# Designing a minibinder for an IS200 family transposase

The target is a transposase IS200 family protein from the Bacteroidota/Chlorobiota group.

Target sequence: MPQSLSKVYVHITYSTKDHYPFLDSQIRPRIFEYLGGICKGLESYPIKIGGHIDHVHVLCLLSRKVSQMKLVEELKKQSLNGRKRLSPNIQNFPGKEDMVFFQ

Starting binder: EIARLLEDAEDFLRYLRRRSNDKGISFGVIEEDGASVSILAHRPNKDAPPPDLDDEELLELAIEAYDAYVEYWDRLSQ

Predicted complex (target, then binder):
């Protein structure tokens, strides 16, 4: 790794499992706000967040304390948690705390 | 679908290199646990010529790259 990077911008793109259309237009802005909070909690300032019905785009300034691997892991994990919180339809999946909704 | 994105990412990388040629900019695309990650970094690298691209210009390039990828992905998600 280069010793002293001044700025590292990352654009992370990931999709729902099998491109299932989980991200309808009603929930999309709220999930984006949720993901922005996750980026801030990792000291990785969110610049733009967007996407469509089956995928997410996150642009942020990566924290010097956080690897891109950790950021991806947290975003995908918390996308699942955020989607569950915002949609009762997912609550019907029995015993699926570890179910992956995002690829 | 991922393969199609990777093909266009190569064209996009060529565009970014032309825009930032010899300015100490590093650009890469990796796959991380099924996610596509584009990395744009300003490196104070002694092997590169002095940068004419300041922090604000790097941010503008990062946003421009983001918008292009989002538009491209939107076409794939029809």
């Amino acid at each position: 790794m280069p010793q002293s990077l001044s700025k590292v911008y990352v654009h992370i793109t990931y999709s729902t499992k099998d491109h299932y259309p989980f991200l309808d237009s009603q929930i999309r802005p709220r999930i984006f706000e949720y993901l922005g909070g996750i980026c801030k909690g990792l000291e990785s300032y969110p610049i733009k967040i967007g996407g469509h019905i089956d995928h997410v785009h996150v642009l942020c300034l990566l924290s010097r304390k956080v690897s891109q691997m950790k950021l991806v892991e947290e975003l995908k994990k918390q996308s699942l948690n955020g989607r569950k919180r915002l949609s009762p339809n997912i609550q019907n999946f029995p015993g699926k705390e570890d179910m992956v909704f995002f690829q | 679908e991922i393969a199609r994105l990777l093909e266009d990412a190569e064209d996009f990388l060529r565009y970014l290199r032309r825009r930032s040629n010899d300015k100490g900019i590093s650009f890469g695309v990796i796959e991380e646990d099924g996610a596509s990650v584009s990395i744009l970094a300003h490196r104070p690298n002694k092997d590169a010529p002095p940068p004419d691209l300041d922090d604000e210009e790097l941010l503008e390039l990062a946003i421009e790259a983001y918008d292009a990828y989002v538009e491209y992905w939107d076409r794939l998600s029809q």

Every structure here is modelled, and every binding outcome is a prediction drawn from the modelled interface, not a measurement.

## The second strand and second helix

Trial 1 makes S38→V + I39→M + A62→W + W73→S. On the binder's second strand, S38 pairs its backbone with target H11, and I39 grazes target V8, Y9 and V10. On its second helix, A62 touches target Y9, while W73 covers target T13, H55 and H57. Predicted binding is much weaker than for the start, our running best, and the variant cannot be placed reliably. Crowding at 62 or losing the ring at 73 could contribute, but no edit is isolated.

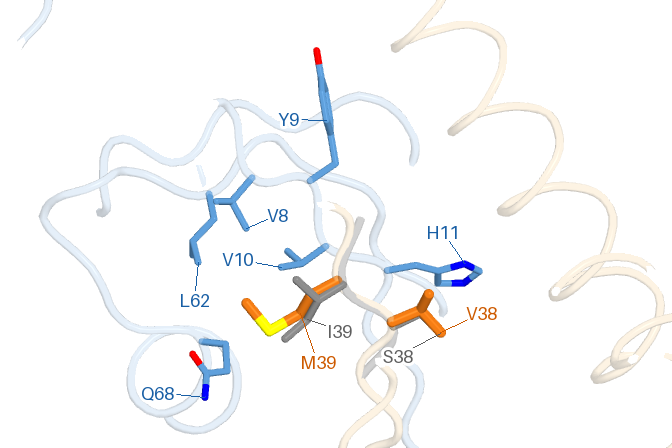
I39→M and S38→V near target V8, Y9, V10 and H11, with old side chains gray, new ones orange and target residues blue. Throughout, dashed lines are the polar contacts of just the one model drawn; some don't hold up in repeat predictions, and the text doesn't count them.

Trial 2 tries I30→E + L59→E + Y66→P + Y69→F. Binder I30 touches target Q68, binder L59 meets target Y9 and I47, and Y69 meets target H11. Y66 nestles among target H11, K48, H57 and L59, hydrogen-bonding to the G50 backbone. The set is predicted to be highly damaging, with no trustworthy complex. Proline is one suspect, since it removes the ring and disrupts helices.

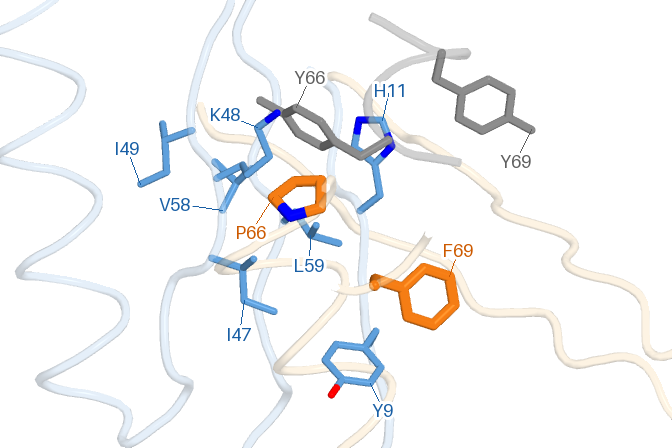
Y66→P and Y69→F near target H11, K48 and L59, with the variant laid onto the earlier pose.

Trial 3 combines S38→Y + A41→F + W73→L + D74→R. S38 and W73 sit as before, A41 touches target V8, and D74 skims target H52 and H55. Predicted affinity is far lower, and the binding position is uncertain. Bulky rings on the strand may obstruct pairing, though the other edits could also be responsible.

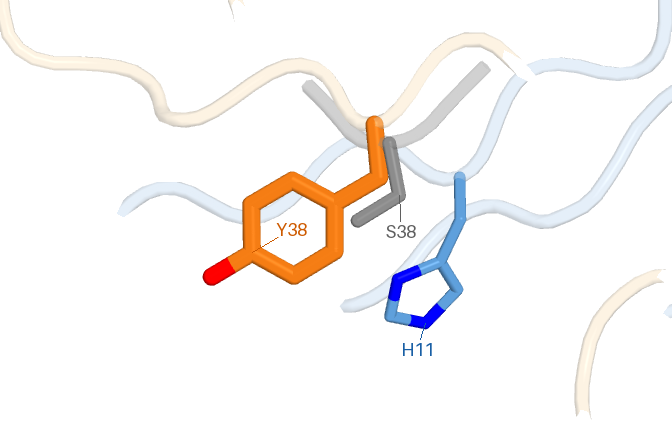
S38→Y beside target H11.

In trial 4, Y66→L + S77→A replaces the tyrosine lying among target H11, K48, H57 and L59, and a serine brushing target D54 and H55. This is a much poorer predicted binder, without a dependable placement. Leucine lacks tyrosine's broad face and hydroxyl, making it the likelier cause.

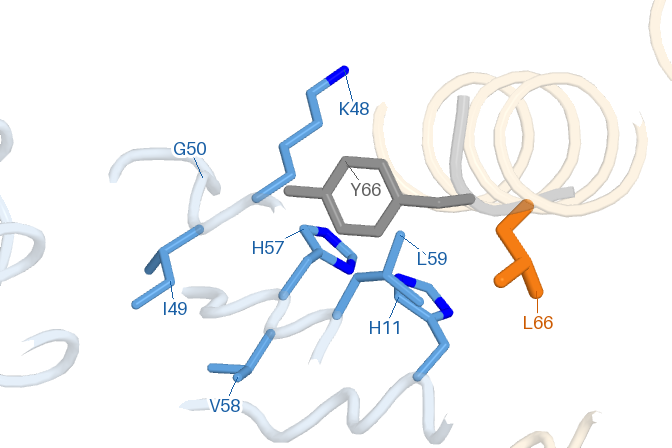
Y66→L among target H11, K48, G50, H57 and L59.

Trial 5, D67→Y + D74→S, changes the aspartate that forms a salt bridge with target K48 and the one skimming target H52 and H55. Predicted binding is far weaker, and again no reliable complex emerges. Losing the charge pair is a plausible reason.

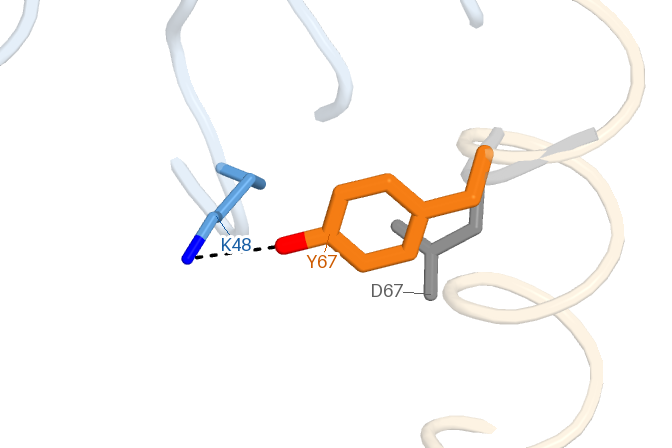
D67→Y beside target K48.

Trial 6 makes L59→F + A62→I, where both binder residues touch target Y9 and the leucine also reaches target I47. Predicted affinity is lower. F59 keeps only I47, while I62 touches target Y9 and L59. Binder I63 shifts from target I47 to K48, D55 loses target K7, and D74 gains a hydrogen bond to target H55. The added bulk may displace the helix.

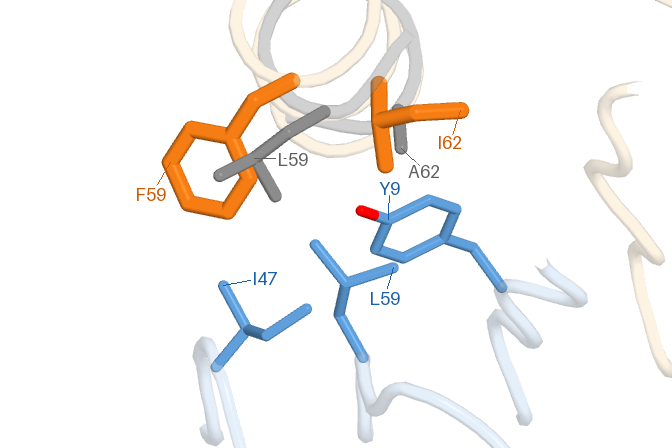
L59→F and A62→I near target Y9, I47 and L59.

## The paired strand and its neighbouring loop

Trial 7 is S36→N, at a binder residue whose backbone pairs with target T13. The edit is predicted to be advantageous, and this design becomes the running best. N36 keeps the pairing, and binder A35 now rests against target V72. Asparagine makes no evident contact through its side chain, so it may help by adjusting how the strand begins.

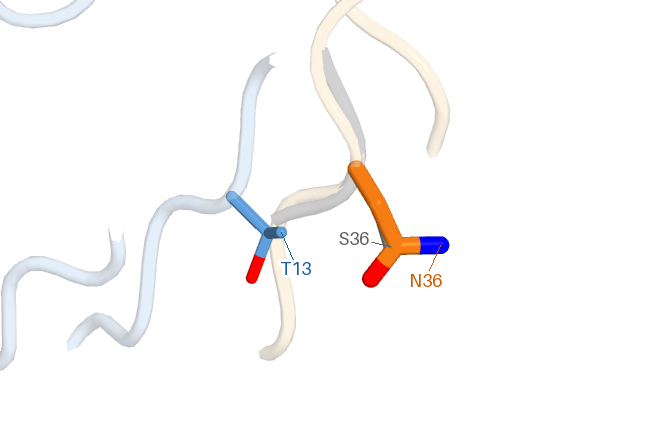
S36→N beside target T13.

Trial 8 adds A9→T + S38→I + A41→I + L59→Q. Binder A9, in the first helix, has no consistent target partner. S38 pairs with target H11, A41 touches target V8, and binder L59 meets target Y9 and I47. Predicted binding is stronger, and all four edits carry forward. Each position keeps its partners, while E32 gains a hydrogen bond to target Q68, V37 reaches target V10, and L40 settles against target Y9. Isoleucine branches at its β-carbon and favors strands, so it may firm up the paired edge, but credit belongs to the group.

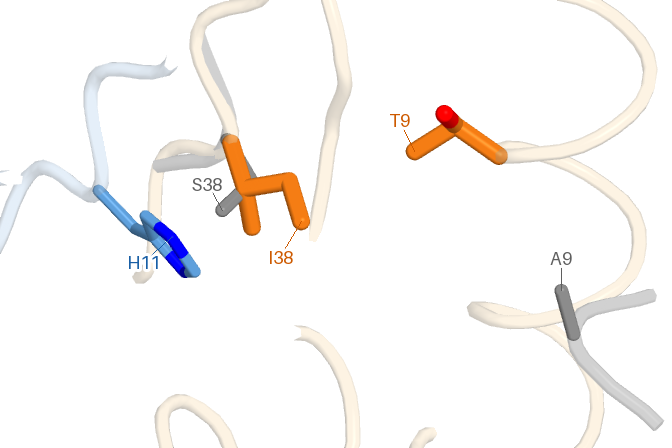
S38→I and A9→T, with target H11.

Trial 9 makes G34→A + A35→W. Loop residue G34 lightly contacts target K76 and Q103, and A35 rests against target V72. The pair is predicted to be severely damaging. A34 has no lasting contact, and W35 lies against target S15 and H19 instead. Although Q59 gains a hydrogen bond to target Y9, E32 loses target Q68, M69 and V72. A stiffer turn or the large ring may pull this region away from the target's helix.

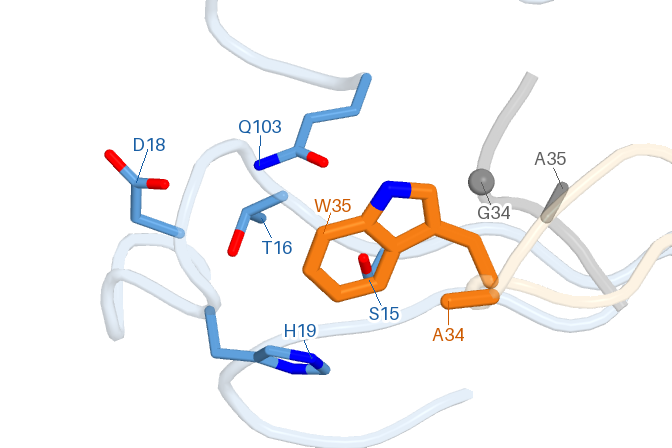
A35→W and G34→A near target S15, H19 and Q103, with the old binder laid onto the new pose.

## The helix and strand, with the binder's N-terminus

Trial 10 tries P51→E + W73→Y. P51 lies in a loop with no regular target contact, and W73 covers target T13, H55 and H57. The result is a better predicted binder and the new running best. E51 still has no steady partner, and Y73 keeps the tryptophan's neighbours. Binder E1 now touches and hydrogen-bonds to target H19, while Y66 loses a hydrogen bond to the target H57 backbone. A smaller polar ring may suit these histidines, though the loop edit could also matter.

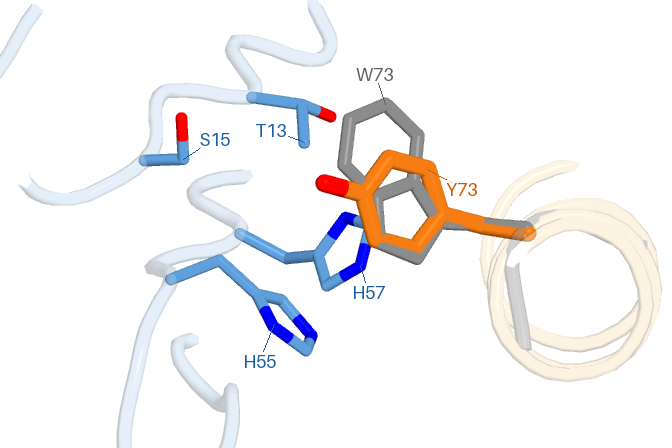
W73→Y near target T13, S15, H55 and H57.

Trial 11 combines D33→E + A35→M + V37→F + I39→E. D33 holds target K76 through a salt bridge and a backbone hydrogen bond. A35 touches target V72, V37 meets target V10 and I12, and I39 grazes the target strand. Predicted affinity is much lower. E33 keeps only the salt bridge. M35 spreads over target Y14, V72 and K76, F37 trades V10 for Q68 and V72, and E39 hydrogen-bonds to Q68. Meanwhile, I30 loses target Q68 and E1 loses target H19. The larger side chains may wedge the binder out of position despite their new contacts.

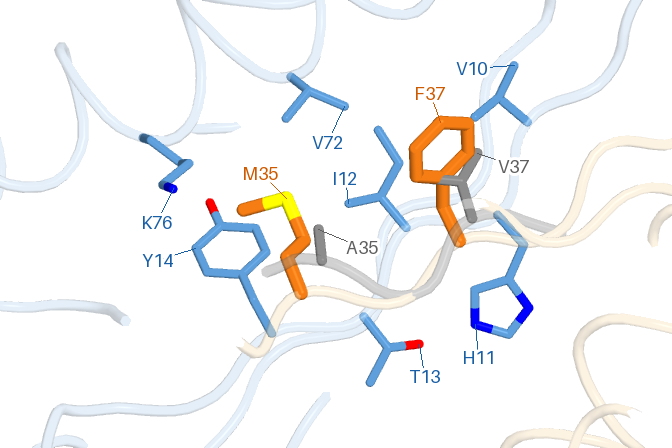
V37→F and A35→M near target I12, Y14, V72 and K76.

Trial 12 makes Q59→E + Y66→W. Q59 touches target Y9 and I47, and Y66 lies among target H11, K48, H57 and L59, bonded to G50. The pair is predicted to be tolerated, with about the same outcome, so the running best stays. E59 keeps only I47, and D55 loses target K7. W66 retains the tyrosine's neighbours, touching G50 without the hydrogen bond. This suggests that a broad ring matters more here than the hydroxyl.

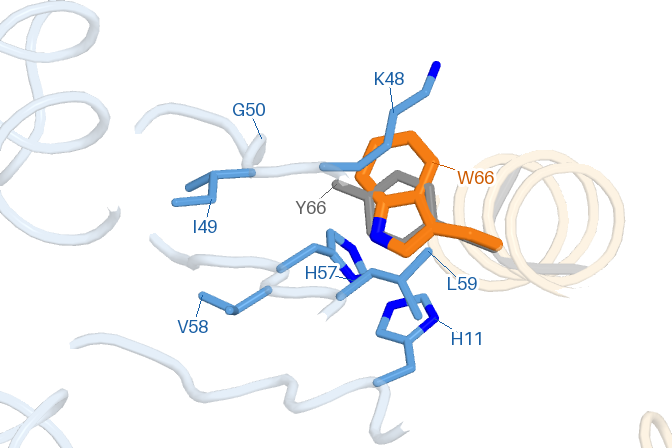
Y66→W among target H11, K48, G50, H57 and L59.

Trial 13 tries I38→T + I39→L + Q59→R + Y73→H. I38 pairs with target H11, I39 grazes the target strand, Q59 meets target Y9 and I47, and Y73 covers target T13, H55 and H57. Predicted binding is far weaker. T38 stays paired and L39 touches target V10, but R59 loses I47, and H73 loses T13 while hydrogen-bonding to H57. E1's hold on target H19 and E32's bond to target Q68 disappear. Several small losses may add up.

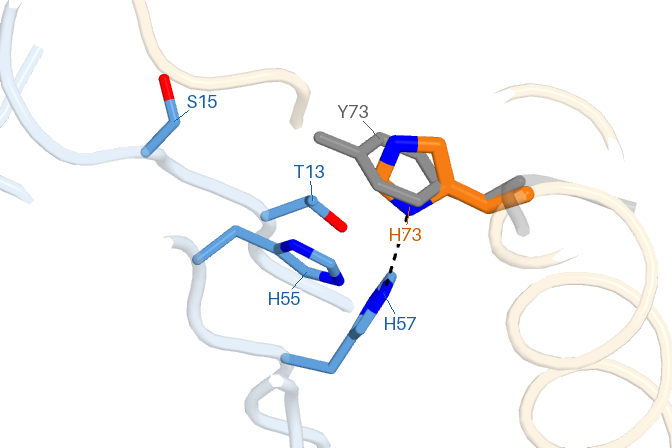
Y73→H near target T13, S15, H55 and H57.

## Along the strand pairing

Trial 14, A35→M + H42→Q, changes the binder strand at both ends, where A35 touches target V72 and H42 pairs its backbone with target K7. It gives a far poorer predicted binder. M35 moves to target Q103, and Q42 touches target V8 without the K7 pairing. New hydrogen bonds form, including R43 to target S6, but I30 and E32 lose target Q68. The strand probably sits differently, and either edit could be the cause.

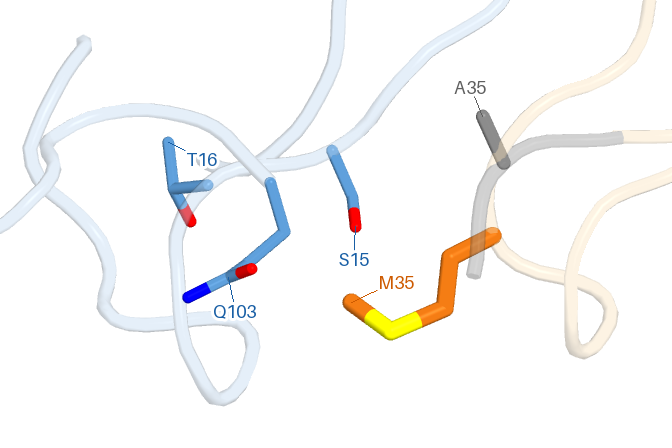
A35→M near target S15, T16 and Q103, with the old binder laid onto the new pose.

Trial 15 is I38→V, trimming one carbon from the binder residue paired with target H11. Predicted affinity is much lower. The pairing survives and A35 gains target Y14, but E1 loses target H19 and E32 loses its bond to target Q68. Valine also favors strands, so that preference alone seems insufficient. The contacts do not explain why so small an edit has so large an effect.

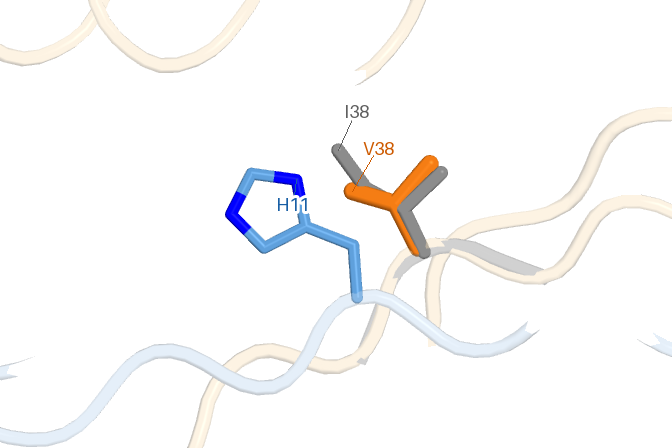
I38→V beside target H11.

Trial 16 makes I38→L + D55→A, at the residue paired with target H11 and a helix residue touching target K7. Together they are predicted to be strongly damaging. L38 stays paired, A55 only brushes target K7 and Y9, and E1 loses target H19, although Y66 regains its bond to the target H57 backbone. Leucine's different branching or the lost acid beside K7 could be responsible.

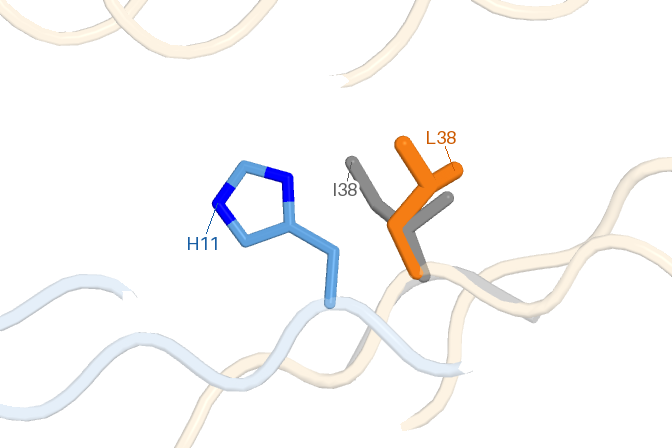
I38→L beside target H11.

## The whole interface

The overall best is the design from trial 10, carrying A9→T + S36→N + S38→I + A41→I + P51→E + L59→Q + W73→Y. Its predicted binding is much stronger than the start's, and its interface is modelled with confidence.

Final binder: EIARLLEDTEDFLRYLRRRSNDKGISFGVIEEDGANVIILIHRPNKDAPPEDLDDEELQELAIEAYDAYVEYYDRLSQ

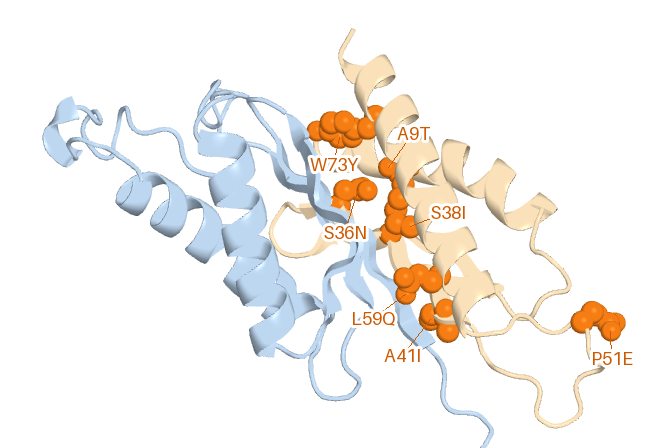
The final complex, with the target pale blue, the binder pale orange and side chains changed from the start as orange spheres.

The predictions favor a binder strand whose positions 36, 38, 40 and 42 pair with target T13, H11, Y9 and K7. Asparagine is preferred to serine at 36, and isoleucine to valine at 38, each shown by a single edit. Nonpolar V37, L40 and I41 cover the target strand. Nearby, a small A35, together with I30, E32 and D33, engages target Q68, M69, V72 and K76.

On the binder helix, the predictions favor a large aromatic at 66, tyrosine at 73 near the target histidines, a small residue at 62, and aspartates at 55 and 67 facing target K7 and K48. Glutamine at 59 keeps both target Y9 and I47, and E1's contact with target H19 accompanies the best design.

They argue against bulk at 35, 37 or 62, losing the ring at 66, and removing the acids facing the target's lysines. These cautions come from combined edits, so they apply less certainly to any one position.